# Recognition of a Helix and Its Neighbouring Strand in a Response Regulatory Domain

A lysine projected from a helix of the target, a response regulatory domain-containing protein from Spirochaetota, into the heavy chain of an antibody Fv. In the starting model, two glutamates met its charge while three hydrophobic side chains lay against it.

Target sequence: MTKSYLYRKILIIEDDEIFLKPLVKFLTTNQFQVNIANNALTGIDLQDNIKFDIIITDLRMEGMSGAEAITKISAKYPDSKIIVVSGFVKEDEEFKQIKNNTQVCAVYEKPVDFNELLDKIKESL

Starting Fv: VH: QVQLQQWGAGLLKPSETLSLTCGVYGESRRYRTLSWVRQPPGKRLEWIGEIFQIGGTDYHPSLKSRVTISLDMSKNQFSLNLTSVTAADTAVYFCAREHIWLNLALSPWGQGTLVTVSS VL: DIQMTQSPSFVSASVGDRVTITCRASQGSFNFLAWYQQKPGKAPKLVIYAGSNLHSGVPSRFSGSGSGTEFTLTISSLQPEDFATYYCQHIVQPNSFGQGTKLEIK

Structure prediction before any mutation:
Amino acid sequence: MTKSYLYRKILIIEDDEIFLKPLVKFLTTNQFQVNIANNALTGIDLQDNIKFDIIITDLRMEGMSGAEAITKISAKYPDSKIIVVSGFVKEDEEFKQIKNNTQVCAVYEKPVDFNELLDKIKESL
Amino acid sequence: QVQLQQWGAGLLKPSETLSLTCGVYGESRRYRTLSWVRQPPGKRLEWIGEIFQIGGTDYHPSLKSRVTISLDMSKNQFSLNLTSVTAADTAVYFCAREHIWLNLALSPWGQGTLVTVSS
Amino acid sequence: DIQMTQSPSFVSASVGDRVTITCRASQGSFNFLAWYQQKPGKAPKLVIYAGSNLHSGVPSRFSGSGSGTEFTLTISSLQPEDFATYYCQHIVQPNSFGQGTKLEIK
Repeated sequence: MTKSYLYRKILIIEDDEIFLKPLVKFLTTNQFQVNIANNALTGIDLQDNIKFDIIITDLRMEGMSGAEAITKISAKYPDSKIIVVSGFVKEDEEFKQIKNNTQVCAVYEKPVDFNELLDKIKESL
Repeated sequence: QVQLQQWGAGLLKPSETLSLTCGVYGESRRYRTLSWVRQPPGKRLEWIGEIFQIGGTDYHPSLKSRVTISLDMSKNQFSLNLTSVTAADTAVYFCAREHIWLNLALSPWGQGTLVTVSS
Repeated sequence: DIQMTQSPSFVSASVGDRVTITCRASQGSFNFLAWYQQKPGKAPKLVIYAGSNLHSGVPSRFSGSGSGTEFTLTISSLQPEDFATYYCQHIVQPNSFGQGTKLEIK
């Protein structure tokens, strides 16, 4: 019925350890291959040879605006689907730029239901 | 750097409750996840469980009915309680700090506490 | 139910030798595998995290490699202080340790 998503590769860009740890445990329990980074540049640089199917990213990170981060992520991983999960979603200027990116397939405000996020991940693969 | 020190009673009779405490010292506010691990004499390491300051606890299924890990936030102290002990619970008990940026690996570890359950 | 199997269980080697220890998981283990060194009467110490990353303060003669279900720990030139038992750990679901590999000097 549902296709196995074993070993599909997910990058999580998030600097909030309180949110990050339970998400990592949830996704690895669902048998995804999970990589983590605390900012977009570090994640991209450290894992240059890995192609990610899904990138889950926060908008509020040290030293970079959300729109800038999405632009850099989409340039590096043009085949990836991007899901935004952030405690800060309602800025009209940045929100418009983010939603206009064709690789951004969902935007969620924290807190997010992990089962809802999982369903979106599967839908996007 | 973060350091862990353990204490508690090391000699128990069957059916008693094992109770150990682990104090976390140094620049440790970011390191609010702690695991307990035990090692029976001459045997391999056995993960007991963990506590995450906001996200609750997770215990090994074989111990879940007897184990409680708790946190005193004001003292930055973690406790392990294991009820209804038997000789099979004789082991060196360690606390260890889990670190997300070490991909959840354990560092540092406490010095260990030998707990002996008489038969 | 991920089972962690180490091999060999025991290694007898001389100073200067290259030693390789293997850890296999029954299911995929990715960036959540660690290696620990434990000397008698002491707590374990972290050597390698995330499969291949050297922990701070660990000598560069130690290295980790692998992916998927098979990981290795290598000591490129064995020193007397490397005499210990080594454990791998799969950290996420289930959190479990291998049975250990005891490294002894000939």

All structures and binding outcomes here were predicted from modelled interfaces, and none was measured. Antibody residues are labelled heavy or light and numbered sequentially along each chain. Unlabelled residues, such as that lysine, Lys21, belong to the target. Each mutant was compared with its parent, the best design at the time.

## The aromatic residues of the binding loops

Heavy Tyr31Lys replaced a CDR-H1 tyrosine that had no stable contact with the target. It was predicted to impair binding severely. No reliable binding pose emerged, and the tyrosine's contacts offered no explanation.

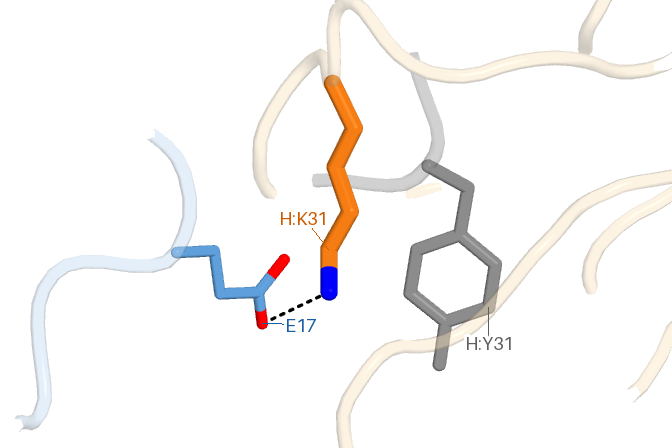
Heavy Tyr31Lys near target Glu17, with the old side chain gray, the new one orange and the target blue. Dashes in these pictures mark polar contacts in a single prediction; some don't hold up in repeat predictions, and the text doesn't count them.

In heavy Trp101His + light Phe30Asn, the original CDR-H3 tryptophan had hydrogen-bonded to Glu17 and covered Glu17, Leu20, Ile36, Ala37 and Asn38, whereas the CDR-L1 phenylalanine had no regular partner. This mutant was a far poorer predicted binder. It could not be placed with confidence, perhaps because histidine was too small and polar for that patch, although neither mutation was tested alone.

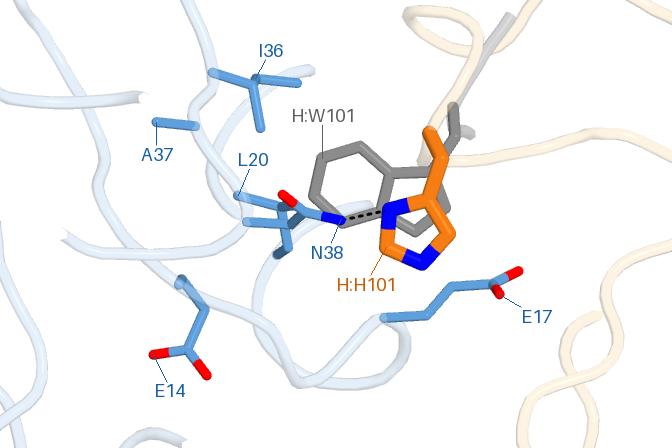
Heavy Trp101His among target Glu17, Leu20, Ile36, Ala37 and Asn38.

## CDR-L3 behind the contact surface

Light Ile91Ala shortened a side chain that made no lasting contact with the target. The mutation was predicted to improve binding, and this mutant became the parent. Alanine did not engage the target either, and heavy Trp101 ceased packing against Glu17. Any benefit was presumably indirect, perhaps through the way the loops settled.

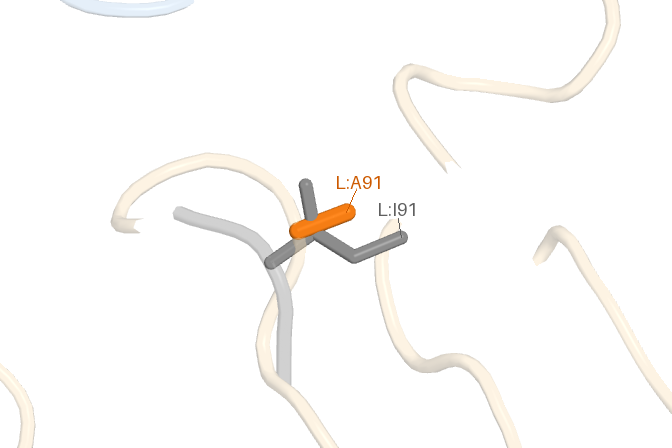
Light Ile91Ala, with no target residue near enough to be drawn.

## The surface between helix and strand

Next came heavy Ile100Leu + light Gln27Glu + light Ser29Asn. The CDR-H3 isoleucine had bridged Glu17, Leu20 and Lys21 on the helix and Ile36 on the strand. In CDR-L1, the glutamine had grazed Thr29 and Gln31, and the serine Thr28 and Gln33. The result was a poorer predicted binder.

Leucine kept the same partners, the glutamate had none, and the asparagine lay against Thr28 and hydrogen-bonded to the backbone of target Phe32. Heavy Trp101 regained its packing against Glu17, while heavy Tyr31 lost a contact that it had made with Ile18 in this parent. These shifts singled out no cause.

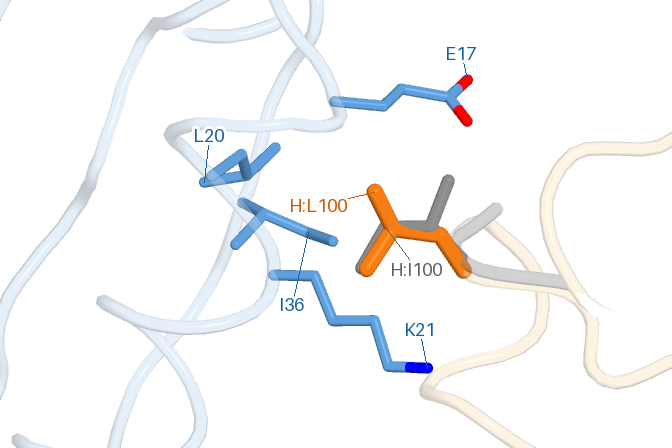
Heavy Ile100Leu beside target Glu17, Leu20, Lys21 and Ile36.

Heavy Ile100Met + heavy Asn103Tyr changed the same bridging isoleucine and a CDR-H3 asparagine that had only brushed Ile36. The pair was predicted to improve binding and was carried forward. Methionine retained the old contacts and added Val24, while tyrosine lay along Asn35 and Ile36 and hydrogen-bonded to the Ile36 backbone. A flexible chain and a broad ring probably filled this surface more completely, though their contributions could not be separated.

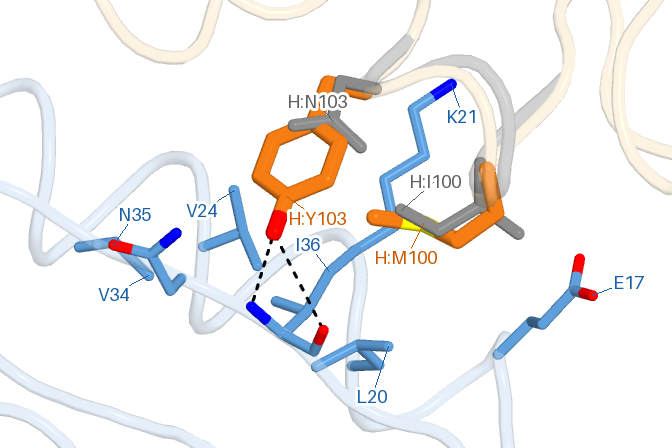
Heavy Ile100Met + heavy Asn103Tyr with target Leu20, Lys21, Val24, Asn35 and Ile36.

## The strand edge and the end of the helix

Heavy Phe52Tyr + heavy Tyr103Phe + light Asn31Thr altered a CDR-H2 ring that skimmed Lys21, the newly acquired tyrosine, and a CDR-L1 asparagine hydrogen-bonded to Asn35 and the Val34 backbone. Predicted binding was essentially unchanged, so the parent stayed.

Heavy Tyr52 still skimmed Lys21, and heavy Phe103 kept only its packing against Ile36. The threonine preserved the Val34 bond and rested against Asn35. Light Phe32 gained Val34 as heavy Met100 lost Val24, so gains and losses may have cancelled.

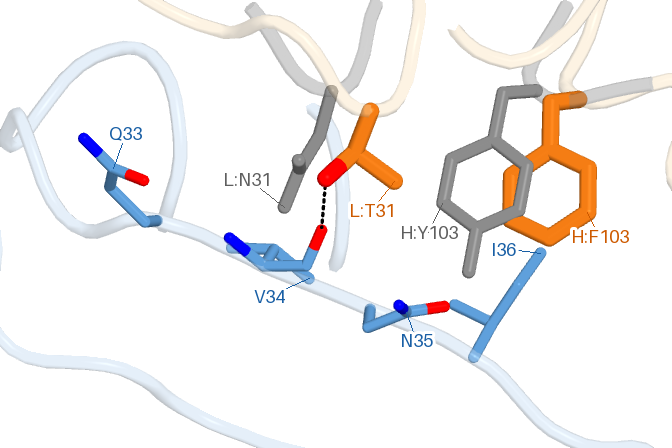
Light Asn31Thr + heavy Tyr103Phe along target Gln33, Val34, Asn35 and Ile36.

Light Val92Trp enlarged a CDR-L3 residue seated against Lys25 and Thr28. Alone, it made a much poorer predicted binder. Tryptophan kept both partners and reached Thr29, so lost contacts could not account for the result. Its bulk may have strained the fit against the helix.

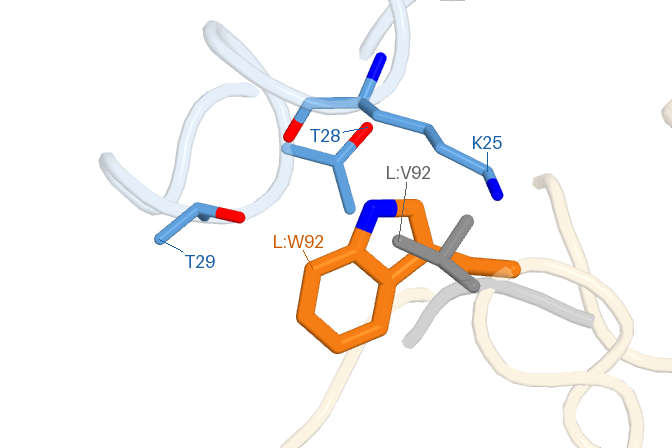
Light Val92Trp facing target Lys25, Thr28 and Thr29.

Heavy Met100Asp + heavy Tyr103Met + light Asn31Leu exchanged the methionine spanning helix and strand, together with the residues bonded to the Ile36 and Val34 backbones. The combination was predicted to impair binding greatly, and it yielded no dependable pose. Burying a carboxylate near Leu20 and Glu17 would probably be costly, and the other two new side chains were ill suited to replace the hydrogen bonds.

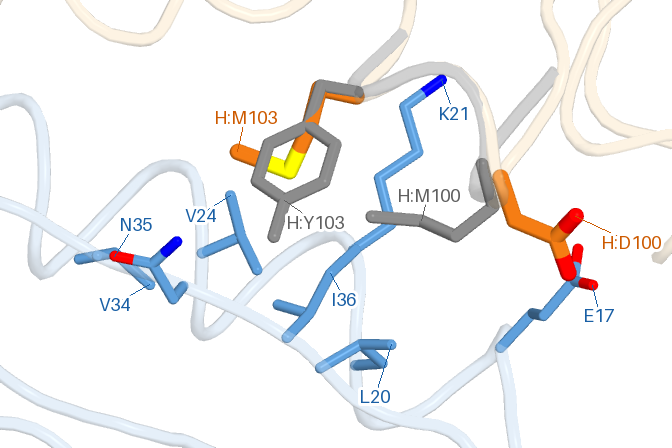
Heavy Met100Asp + heavy Tyr103Met, overlaid on the parent's pose, with target Glu17, Leu20, Lys21, Asn35 and Ile36.

Heavy Tyr103Val + light Asn31Ser involved only those two strand-binding residues. This was a far poorer predicted binder, with no well-defined orientation on the target. The shorter side chains may have fallen short of the strand.

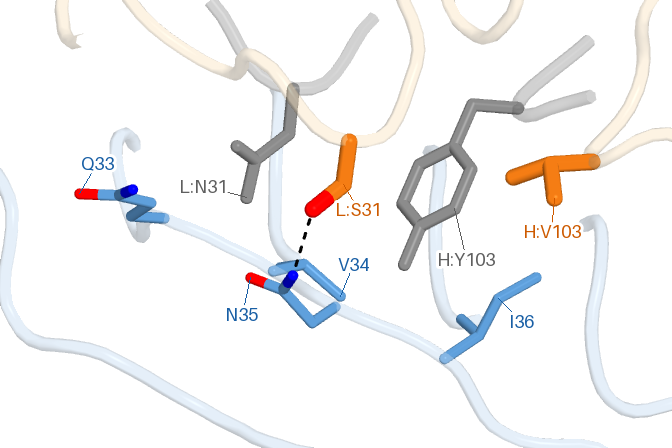
Light Asn31Ser + heavy Tyr103Val beside target Gln33, Val34, Asn35 and Ile36.

With heavy Tyr103Ile + light Gln27Thr, the ring lying on Asn35 and Ile36 was replaced along with a glutamine that scarcely reached Thr29. The mutations were predicted to impair binding sharply, and the pose was left uncertain. Because the glutamine was peripheral, the likelier cause was the exchange of a flat ring for a branched aliphatic group.

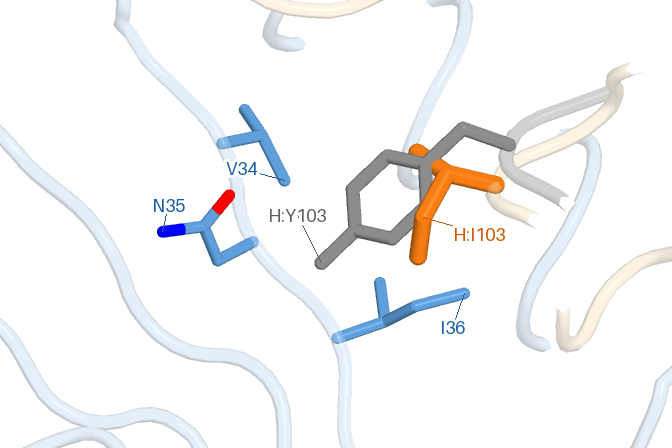
Heavy Tyr103Ile next to target Val34, Asn35 and Ile36.

## Around Lys21 and out to the rim

Heavy Glu50Arg + heavy Tyr103Glu + heavy Leu104Ile changed a CDR-H2 glutamate salt-bridged to Lys21 and Lys25, the tyrosine on the strand, and a CDR-H3 leucine resting on Lys21. A much poorer predicted binder resulted, without a credible pose. Repulsion between arginine and the lysines was a plausible cause, as was the loss of the ring.

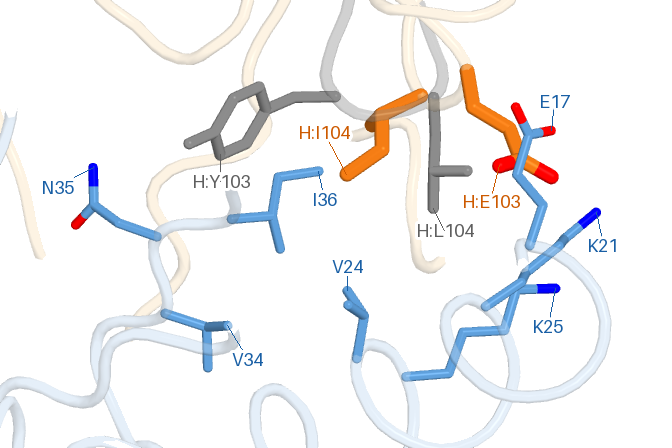
Heavy Tyr103Glu + heavy Leu104Ile, overlaid on the parent's pose, with target Lys21, Lys25, Asn35 and Ile36.

In heavy Tyr31Lys + heavy Trp101Phe + light Gln93Gly, only the tryptophan had consistently engaged the target, bonding to Glu17 and covering the patch around Leu20 and Ile36. The mutant was a better predicted binder and became the parent.

Phenylalanine covered the same patch without the hydrogen bond, suggesting that this bond was dispensable. The CDR-L3 glycine lightly touched Lys25, and the new lysine found no stable partner. At the rim, the light Gly28 backbone bonded to Gln31, and light Phe30 gained contacts with target Gln31 and Phe32. No single mutation could be credited, but the earlier penalty for heavy Tyr31Lys apparently depended on context.

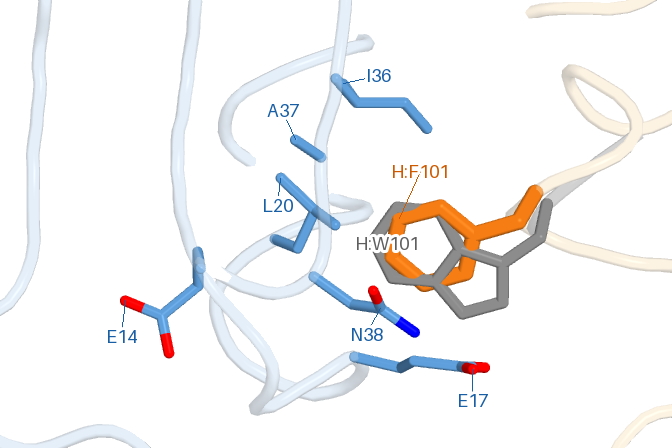
Heavy Trp101Phe among target Glu17, Leu20, Ile36, Ala37 and Asn38.

Heavy Tyr103Gly + heavy Leu104Tyr + light Phe32Trp replaced the residues lying against the strand, Lys21 and Val24, respectively. Together they were predicted to impair binding severely. No trustworthy complex was obtained. Glycine may have left the strand uncovered, while the larger rings may have crowded the helix.

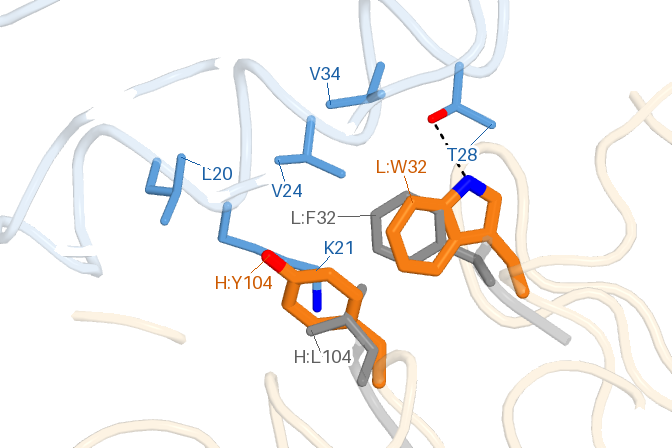
Light Phe32Trp + heavy Leu104Tyr near target Leu20, Lys21, Val24, Thr28 and Val34.

Heavy Thr33Ile + heavy Phe52Leu + heavy Tyr103Phe altered a CDR-H1 threonine that brushed Lys21, a ring by then packed against that lysine, and the tyrosine bonded to Ile36. This set gave a poorer predicted binder.

Isoleucine settled against Lys21, leucine met Ile18 instead, and phenylalanine kept Asn35 and Ile36 without the hydrogen bond. Light Phe32 gained Val34, but the recent rim contacts of light Gly28 and light Phe30 disappeared. Since heavy Phe103 had been tolerated in an earlier combination, the missing hydroxyl was probably not the whole explanation.

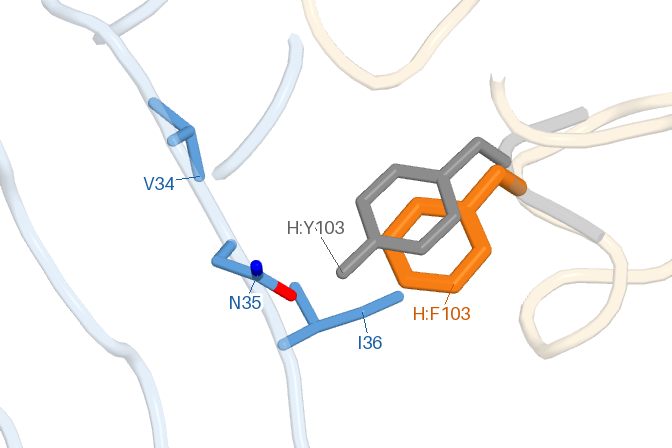
Heavy Tyr103Phe alongside target Val34, Asn35 and Ile36.

Heavy Phe52Leu + heavy Tyr103Arg + light Gly28Asp substituted the rings on Lys21 and the strand, and the glycine whose backbone bonded to Gln31. The mutant was a far poorer predicted binder. Its placement was unresolved, so ring loss and a disturbed CDR-L1 backbone both remained possible reasons.

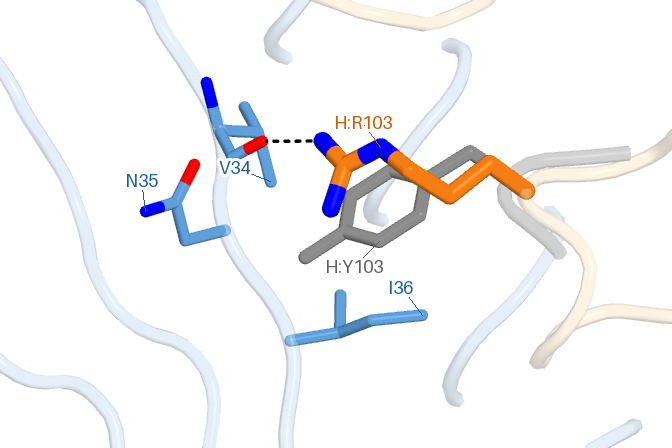
Heavy Tyr103Arg near target Val34, Asn35 and Ile36.

## The interface as a whole

The best design carried heavy Tyr31Lys + heavy Ile100Met + heavy Trp101Phe + heavy Asn103Tyr + light Ile91Ala + light Gln93Gly. It was a far better predicted binder than the starting Fv, and its interface was modelled with confidence.

Final Fv: VH: QVQLQQWGAGLLKPSETLSLTCGVYGESRRKRTLSWVRQPPGKRLEWIGEIFQIGGTDYHPSLKSRVTISLDMSKNQFSLNLTSVTAADTAVYFCAREHMFLYLALSPWGQGTLVTVSS VL: DIQMTQSPSFVSASVGDRVTITCRASQGSFNFLAWYQQKPGKAPKLVIYAGSNLHSGVPSRFSGSGSGTEFTLTISSLQPEDFATYYCQHAVGPNSFGQGTKLEIK

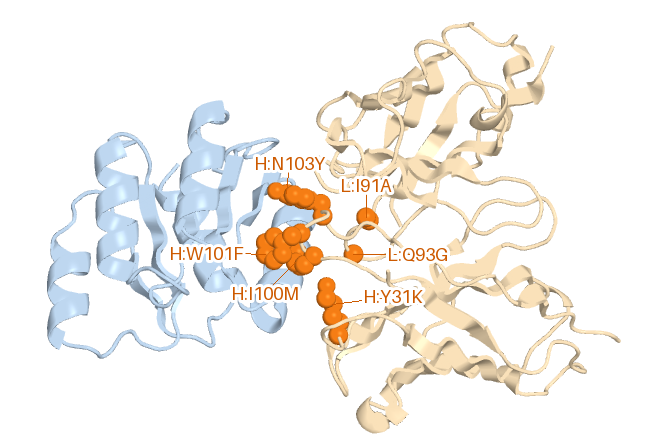
The final complex, with the target pale blue, the binder pale orange and the side chains that differ from the start as orange spheres.

The predictions favored acidic partners for the helix lysines: heavy Glu50 and heavy Glu98 for Lys21, and heavy Asp58 for Lys25. Heavy Phe52 and heavy Leu104 flanked Lys21, and light Phe32 covered Val24, although none of these was tested alone. Between helix and strand, the models preferred a flexible hydrophobic chain at heavy 100 and a nonpolar ring at heavy 101. Along the strand they favored an aromatic residue at heavy 103, tyrosine in the best design, and a side chain at light 31 able to hydrogen-bond to the Val34 backbone. CDR-L3 did best with compact residues at light 91 to 93, while light Gly28 and light Phe30 held the rim.

Tryptophan at light 92 was the clearest predicted liability within the interface. On the weaker evidence of combined mutations, the predictions also argued against a positive charge at heavy 50, an acid at heavy 100, histidine at heavy 101 and removal of the ring at heavy 103.